# Fitting a minibinder to a Paenibacillus NAD(+) diphosphatase

The target is an NAD(+) diphosphatase, or possibly one domain of it, from an unclassified Paenibacillus.

Target sequence: MSTAVLNRELDRILLIQQYKRKDYILLAGYVNKGENAEVALVREVKEEAGLEVIAYEYMRSQYFAPSNTLMLNYISVADTEDLSAMSDELDHAAWFTLDEAADAILPGSLAESFLLTIIDKLRQGRALEDFTAAVR

The starting design is a 90-residue helical minibinder: MSPRELFEELRSILLSLIDNDFDLPGVDELMERVLELAPEFLARNAAADPGSEFRQQVSPAEAREVKKRIIYFQDGYAAIEAKEKRRRRQ

Co-folded model of the target and the binder:
């Protein structure tokens, strides 16, 4: 699964860098055996970025034919923008405005494809109440 | 392949591709090898019970390392294909 992590105001998106690469991409991870996808979402965002997910929305699935894998694409809304508990698995993470994120993300990537869909949806109007509240 | 051989080969190729930004000799063959090995690794890891041969040879931490790099590989692969499509249209 992959996720665009938004701030409460829904106007900034978290982008990450990994593996000594300068390219920005989205957070991603796997659903564990016996785990609901939404549980995995909350767990992965907490483990990677140190952020508490307060709301989410399933957006789409994306089939990656070359490796025969199915990616579940989610929006997550984080409680704060505080990255002080970020995992050392990430080289860097930063909050970008919608326009900045579109400019910074790895061109042609699966992450870019999903990001552009999210930006379009957000610009059509969304409120925090439109998302599914995460169970604490 | 043994679980250890599968892990070692897949990890080695993923590191080479990612560390070099998919720009190295034989990149197409290496990417194709990842596409061959990754589904087998993911399937065997998902099926592995505690104490199984797979789990004895590949720890959960080692599997997580490779699994996360497979995700990154997919983004990198997609980015390269998109770049080649733009070049061909010109």
């Amino acid at each position: 699964m992959s996720t665009a992590v938004l701030n409460r105001e829904l106007d900034r998106i978290l982008l990450i860098q990994q593996y000594k690469r300068k390219d920005y991409i989205l957070l991603a991870g796997y659903v564990n055996k016996g785990e609901n996808a939404e549980v995995a979402l909350v767990r992965e965002v907490k483990e990677e970025a140190g952020l508490e997910v307060i709301a989410y929305e399933y957006m789409r699935s994306q089939y990656f034919a070359p490796s025969n894998t199915l990616m579940l694409n989610y929006i997550s809304v984080a409680d704060t923008e505080d990255l002080s508990a970020m995992s050392d698995e990430l080289d860097h993470a930063a909050w970008f405005t919608l326009d900045e994120a579109a400019d910074a993300i790895l061109p042609g990537s699966l992450a870019e494809s999903f990001l552009l869909t999210i930006i379009d949806k957000l610009r059509q109007g969304r409120a925090l109440e439109d998302f599914t509240a995460a169970v604490r | 392949m043994s679980p250890r051989e599968l892990f070692e080969e897949l990890r080695s190729i993923l590191l080479s591709l990612i560390d070099n930004d998919f720009d190295l000799p034989g990149v197409d063959e290496l990417m194709e090898r990842v596409l061959e090995l990754a589904p087998e690794f993911l399937a065997r890891n998902a099926a592995a019970d505690p104490g199984s041969e797979f789990r004895q040879q590949v720890s959960p931490a080692e599997a997580r390392e490779v699994k996360k790099r497979i995700i990154y590989f997919q983004d990198g692969y997609a980015a390269i294909e998109a770049k080649e499509k733009r070049r061909r249209r010109q």

The site runs from an acidic patch (target E44, E47, E48 and E89), past target Y19, R21 and Y30, to target F64 and the stretch from L106 to A111. The binder lays helix 4 across it, flanked by helices 1 and 2.

All structures and effects on binding here are a model's best guesses, not measurements. Each variant is built on the current lead, initially the starting design, and its substitutions carry forward only if it takes over.

## Helix 4 and its flanks

Suppose the starting design acquires L35S+I71K+Y72D+Y77F: which way would binding move? Sharply downward, the model predicts, and it cannot place the binder reliably. In the lead, binder I71 rests on target A28, G29 and Y30, and binder Y72 on target Y19, R21 and I25. Burying charges there is probably costly, though the changes beside target P66, at binder 35 and 77, may contribute.

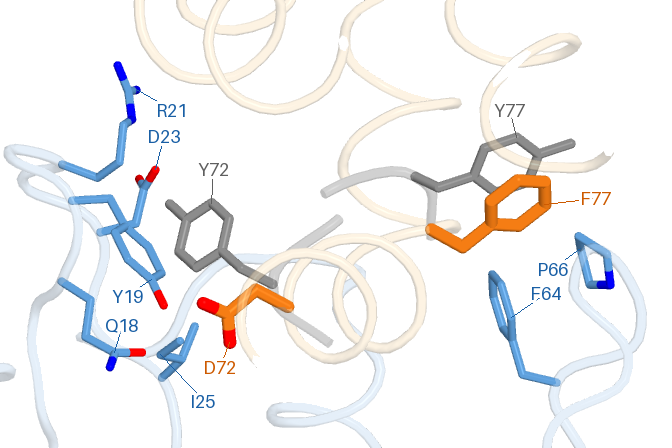
Y72D and Y77F laid onto the earlier pose near target Y19, R21, F64 and P66, with old side chains gray, new ones orange and target residues blue. The close-ups each come from a single predicted structure, whose polar contacts are dashed; the text goes by what most predictions agree on, which may be fewer bonds.

Judge the D19E variant: does binding drop? No, it is predicted to hold steady. Aspartate and glutamate alike only graze target R21 from helix 1, so the extra length finds little use here.

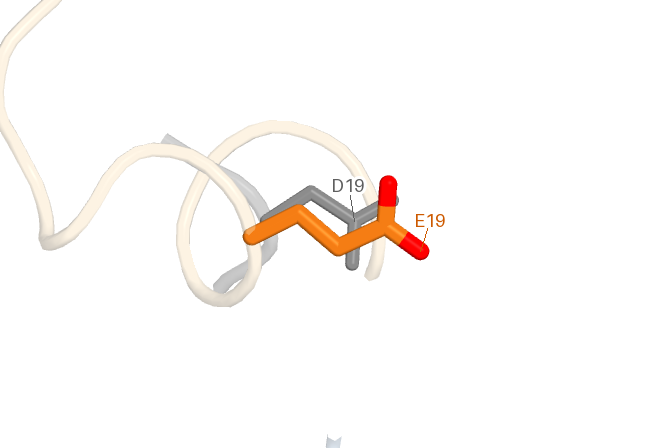
D19E, with no target residue close enough to draw.

If A46E were made, would the binder lose grip? No, its modelled grip stays about the same. The glutamate on helix 2 leans against target K33, but binder D49 loses its salt bridge to that lysine, so this looks like a trade.

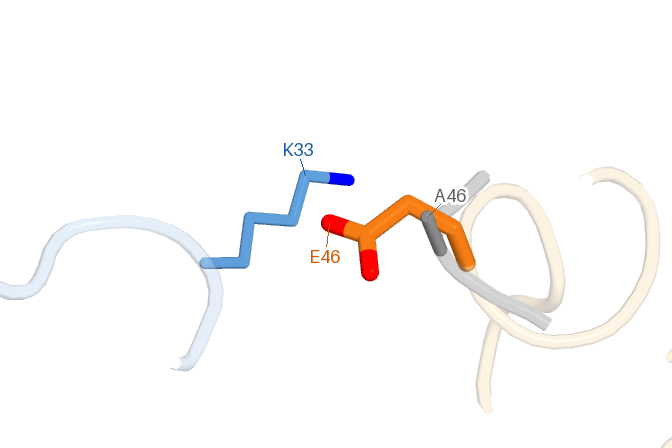
A46E beside target K33.

Where would D19E+Q74I take binding? Probably nowhere, by the prediction. Binder E19 still only brushes the surface. In helix 4, isoleucine gives up glutamine's hydrogen bonds to target S67 and T69, keeps touching target F64, and settles against target T69 and L110. This spot seems to accept either polar or hydrophobic contact.

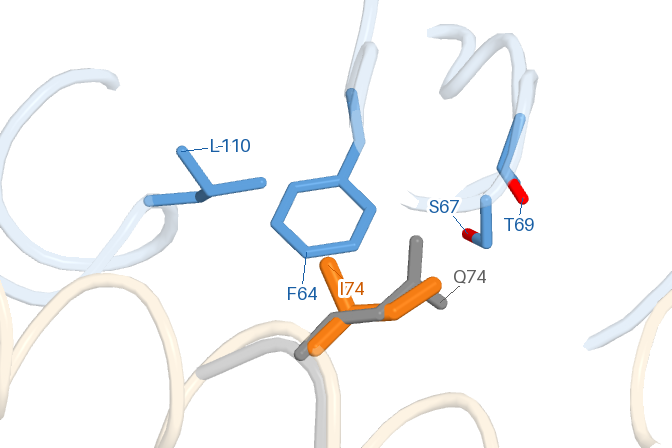
Q74I among target F64, S67, T69 and L110.

## The middle of helix 4

Does binding drop with K68G+Y77E? Yes, the predicted drop is steep, with no dependable pose. Binder K68 had hydrogen-bonded to the backbone of target A28 and paired with target E48. Glycine can do neither and tends to weaken helices, while glutamate replaces a ring that lay on target F64 and P66. Either could be responsible.

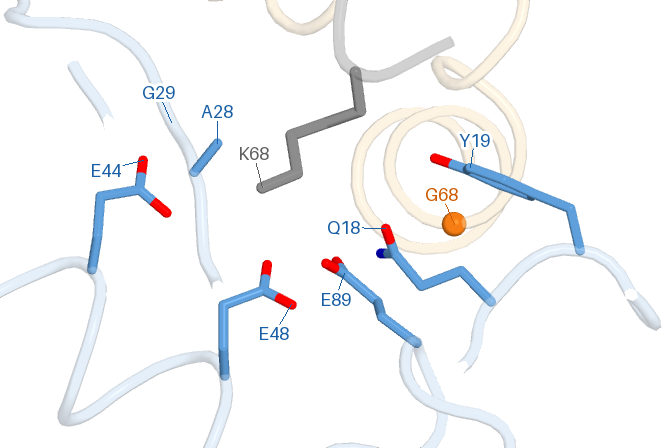
K68G laid onto the earlier pose near target A28, E44 and E48.

Would K67H+I71V+Q74H+A82S loosen the binder's hold? Yes, greatly in the model, which leaves the placement uncertain. The original binder residues touch target Y30 (from 67 and 71), F64 (from 74) and G108 (from 82). Valine's shorter reach or histidine's rigid ring might spoil the fit, but the effects cannot be separated.

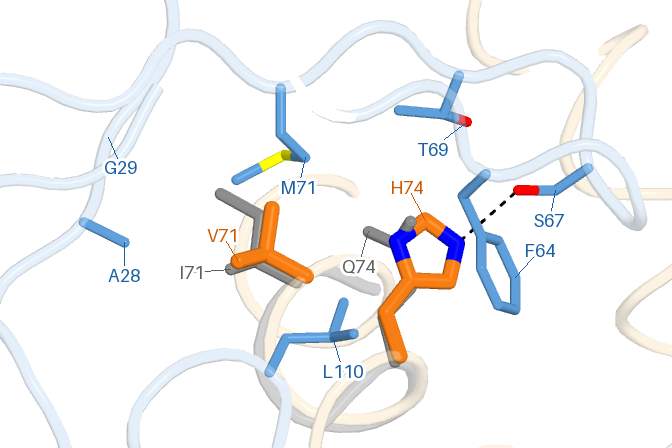
Q74H and I71V near target A28, G29, F64 and T69.

If the current lead takes on Y72W, which way does binding go? The prediction stays flat. Tryptophan covers target Y19, R21 and I25 just as tyrosine does, suggesting room for a larger aromatic but no reward for it.

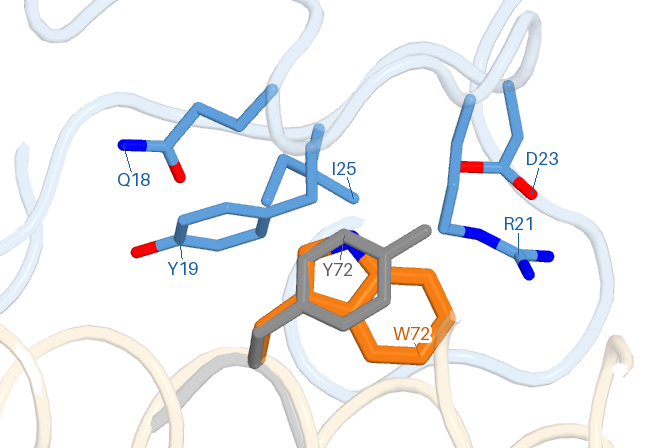
Y72W against target Y19, R21 and I25.

Consider P39I+Y72E+Q74M+A78R: does binding fall? Yes, it is expected to fall heavily, and no trustworthy pose emerges. Binder 72 again trades its ring for an acid, and a long arginine must fit where binder A78 sat against target S109 and L110. Both are plausible culprits, though the changes beside target S67, at binder 39 and 74, are not cleared.

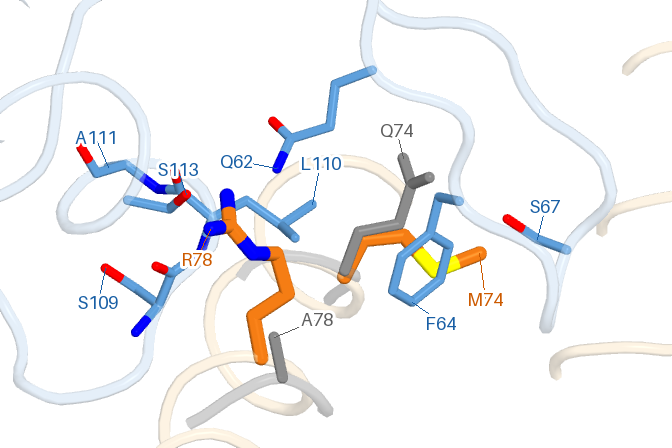
A78R and Q74M laid onto the earlier pose near target F64, S109 and L110.

Would the K67Q+R69L+Q74M+G76Y variant lose grip? No, its predicted grip tightens, and it becomes the current lead. Binder Q67 stays on target Y30, though without lysine's backbone hydrogen bond, and binder L69 stays on target Y19. Methionine contacts target F64, T69 and L110, much as isoleucine did. Where glycine had no steady contact, binder Y76 touches target R21 and L106 and hydrogen-bonds to the arginine. Added surface and a better helix former may help, but the credit belongs to the set.

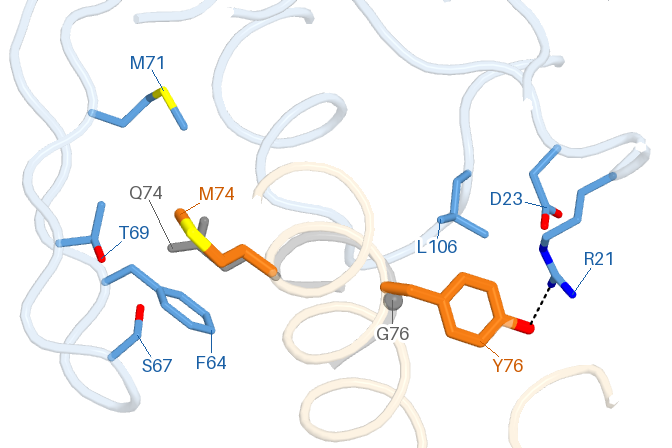
Q74M and G76Y near target R21, F64, T69 and L106.

## The charged rim and helix 1

What would D21N+A48E+R64W+A82P do to binding? Send it far downward, according to the model, which cannot settle on an arrangement. Binder R64 had formed salt bridges across the acidic patch, and binder D21 had paired with target R21. Neither replacement is charged, and proline may also distort helix 4 beside target G108. Binder A48 had hardly reached target K33.

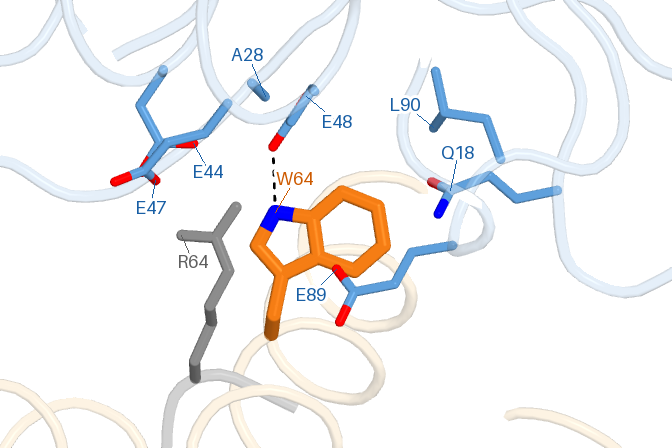
R64W near target E44, E47, E48 and E89.

Does I18E+R64K+L69I+Y72Q weaken binding? Yes, the computed loss is large. Binder K64 pairs only with target E47, perhaps because lysine lacks arginine's broad charged tip. Binder E18 leaves target Y19, while binder I69 stays on it. Binder Q72 hydrogen-bonds to target Q18 but lets go of target R21. Several contacts thin out together, so blame is hard to assign.

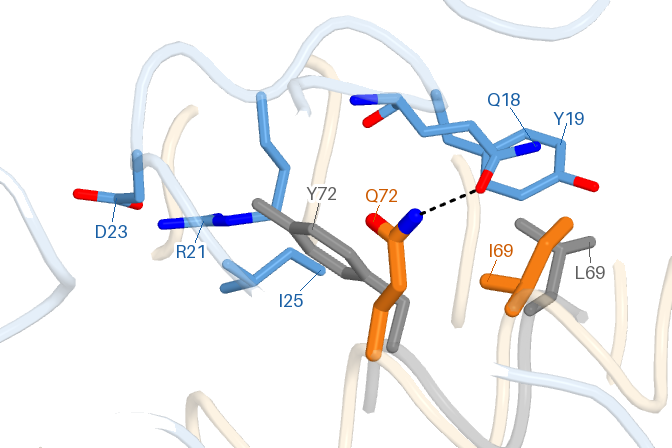
Y72Q and L69I near target Q18, Y19, R21 and I25.

If D21H+L35Q+D49V+L69Q were made, would the grip slip? Yes, considerably in the prediction, and the binder shifts position. Its salt bridges from D21 to target R21 and from D49 to target K33 disappear, and binder Q35 no longer rests on target P66 and S67. Binder H21 finds target K20 and binder Q69 keeps target Y19, apparently without making up the loss.

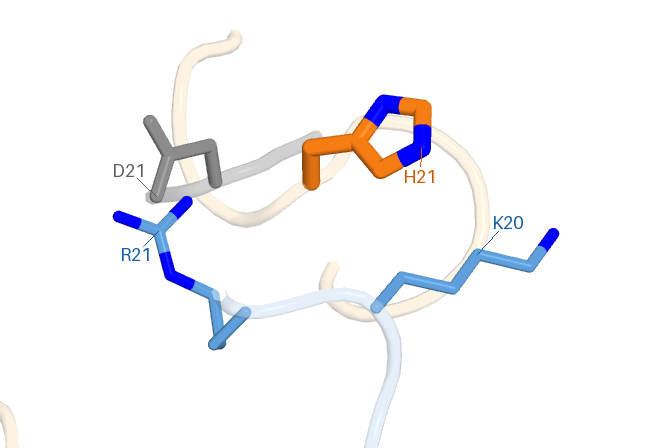
D21H near target K20 and R21, with the old binder laid onto the new pose.

Give the current lead D19E: which way would binding move? Upward, the model says, making this the new lead. Aspartate had no lasting contact, whereas the longer glutamate lies against target Y19 and K20. Binder I71 also reaches target M71, and binder Y72 reaches target I16. The same substitution was neutral earlier, so its value seems to depend on the intervening changes in helix 4.

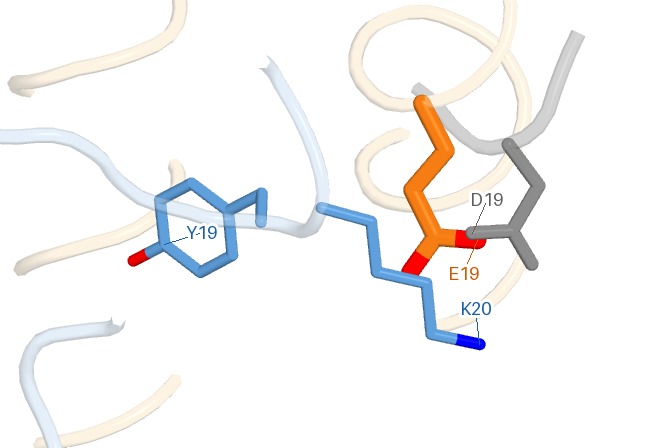
D19E against target Y19 and K20.

## The target's Y30 and G108 surfaces

Judge E19Q+I70N+I71T+A79S: does binding drop? Yes, it is predicted to plunge. Binder N70 and T71 both hydrogen-bond to target Y30, and binder S79 adds a bond to the backbone of target P107. However, binder 71 loses its packing on target G29, Y30 and M71, and binder Q19 only skims target Y19. The new polar contacts seem a poor exchange for close packing.

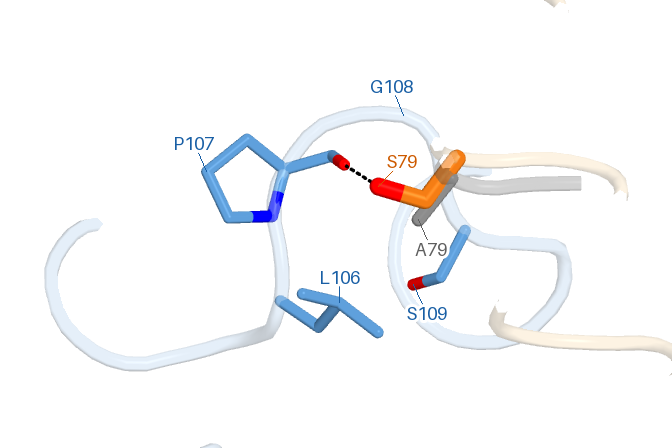
A79S beside target L106, P107, G108 and S109.

Would E19D+A78S cost the binder some grip? Yes, its modelled grip loosens. Binder S78 touches target S109 and L110 just as alanine did. Binder D19 retreats from target Y19 and K20, and the contacts with target I16 and M71 vanish. Undoing D19E could be explanation enough, leaving the serine's effect unclear.

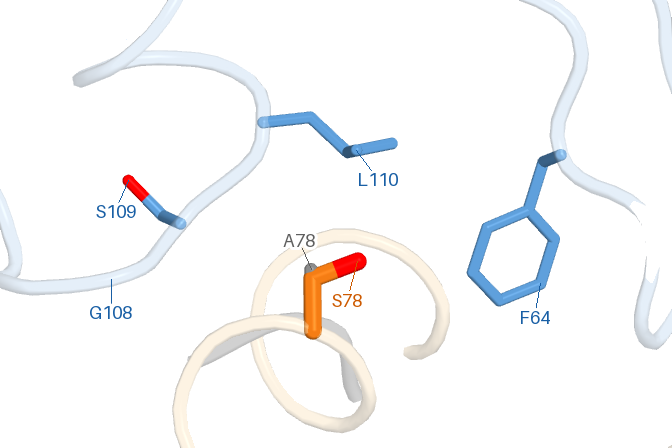
A78S near target S109 and L110.

Which direction would L35F+I70H push binding? Upward in the prediction, and this variant takes over as the current lead. On helix 2, phenylalanine keeps leucine's contact with target P66 and adds target F64. Binder I70 had scarcely met the surface, but histidine packs against target S67 and T69 and hydrogen-bonds to target Y30 and S67, this time with binder I71 still in place. Either substitution could supply the gain.

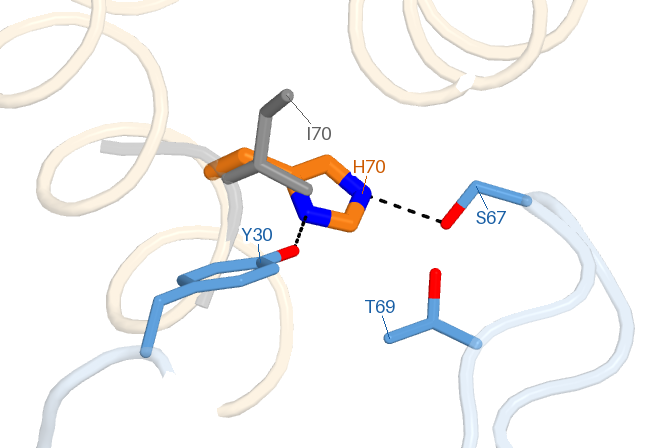
I70H among target Y30, S67 and T69.

Does binding suffer with F35N+Y76K? No, it is computed to hold level. Binder N35 loses target F64 but keeps P66 and hydrogen-bonds to S67. Binder K76 swaps packing on target R21, I25 and L106 for a salt bridge with target D23. Neither ring appears essential when its replacement finds a polar partner.

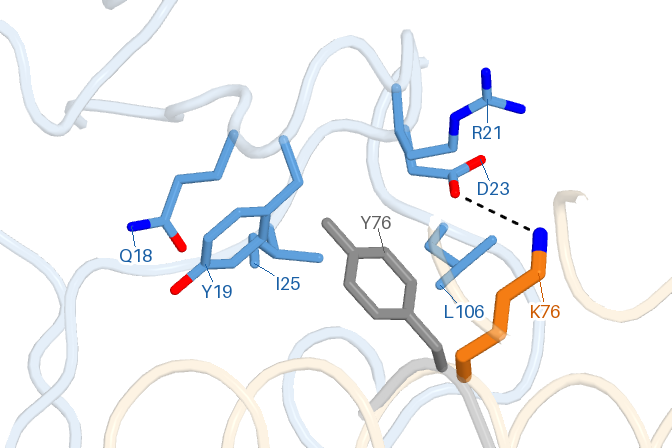
Y76K near target R21, D23, I25 and L106.

If A79E were made, would the binder lose its hold? Yes, the predicted hold weakens greatly. Alanine had nestled against target L106 and S109, allowing a backbone-to-backbone hydrogen bond with target G108. Glutamate loses that bond and the S109 contact, and binder I71 parts from target M1 and M71. The side chain is probably too large, or its charge unwelcome, so close to the loop.

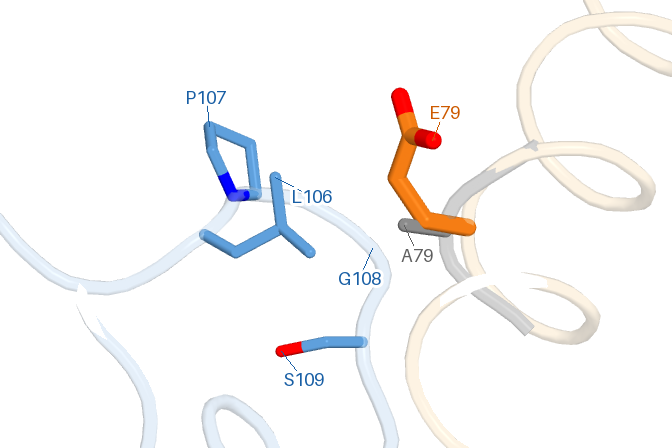
A79E beside target L106, G108 and S109.

## What this target wants

The best design carries D19E+L35F+K67Q+R69L+I70H+Q74M+G76Y and is predicted, with a confident interface, to bind far better than the start.

Final sequence: MSPRELFEELRSILLSLIENDFDLPGVDELMERVFELAPEFLARNAAADPGSEFRQQVSPAEAREVQKLHIYFMDYYAAIEAKEKRRRRQ

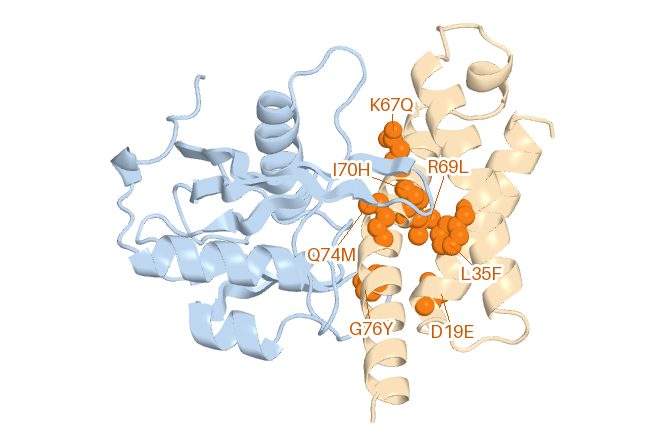
The final complex, with the target pale blue, the binder pale orange and side chains that differ from the start as orange spheres.

The predictions favor an interface carried by helix 4. At its center, binder 71 suits isoleucine against target A28 to Y30, and binder 72 suits tyrosine or tryptophan against target Y19 and I25. Binder M74 and Y77 cover target F64, while binder H70 bonds to target Y30 and S67. Binder R64 and K68 answer the acidic patch, and binder D75, never varied, bonds to the backbone of target L110 and A111. Small residues appear to suit binder 78, 79 and 82.

On the flanks, the models favor glutamate at binder 19 once helix 4 is remodelled, and retain aspartates at binder 21 and 49 opposite target R21 and K33. Binder 35 and 76 accept either aromatics or polar residues with a partner.

The clearest thing to avoid is glutamate at binder 79. Polar replacements at binder 71 or 72 and the loss of R64 or K68 also look risky, although those warnings come from variants with several substitutions at once.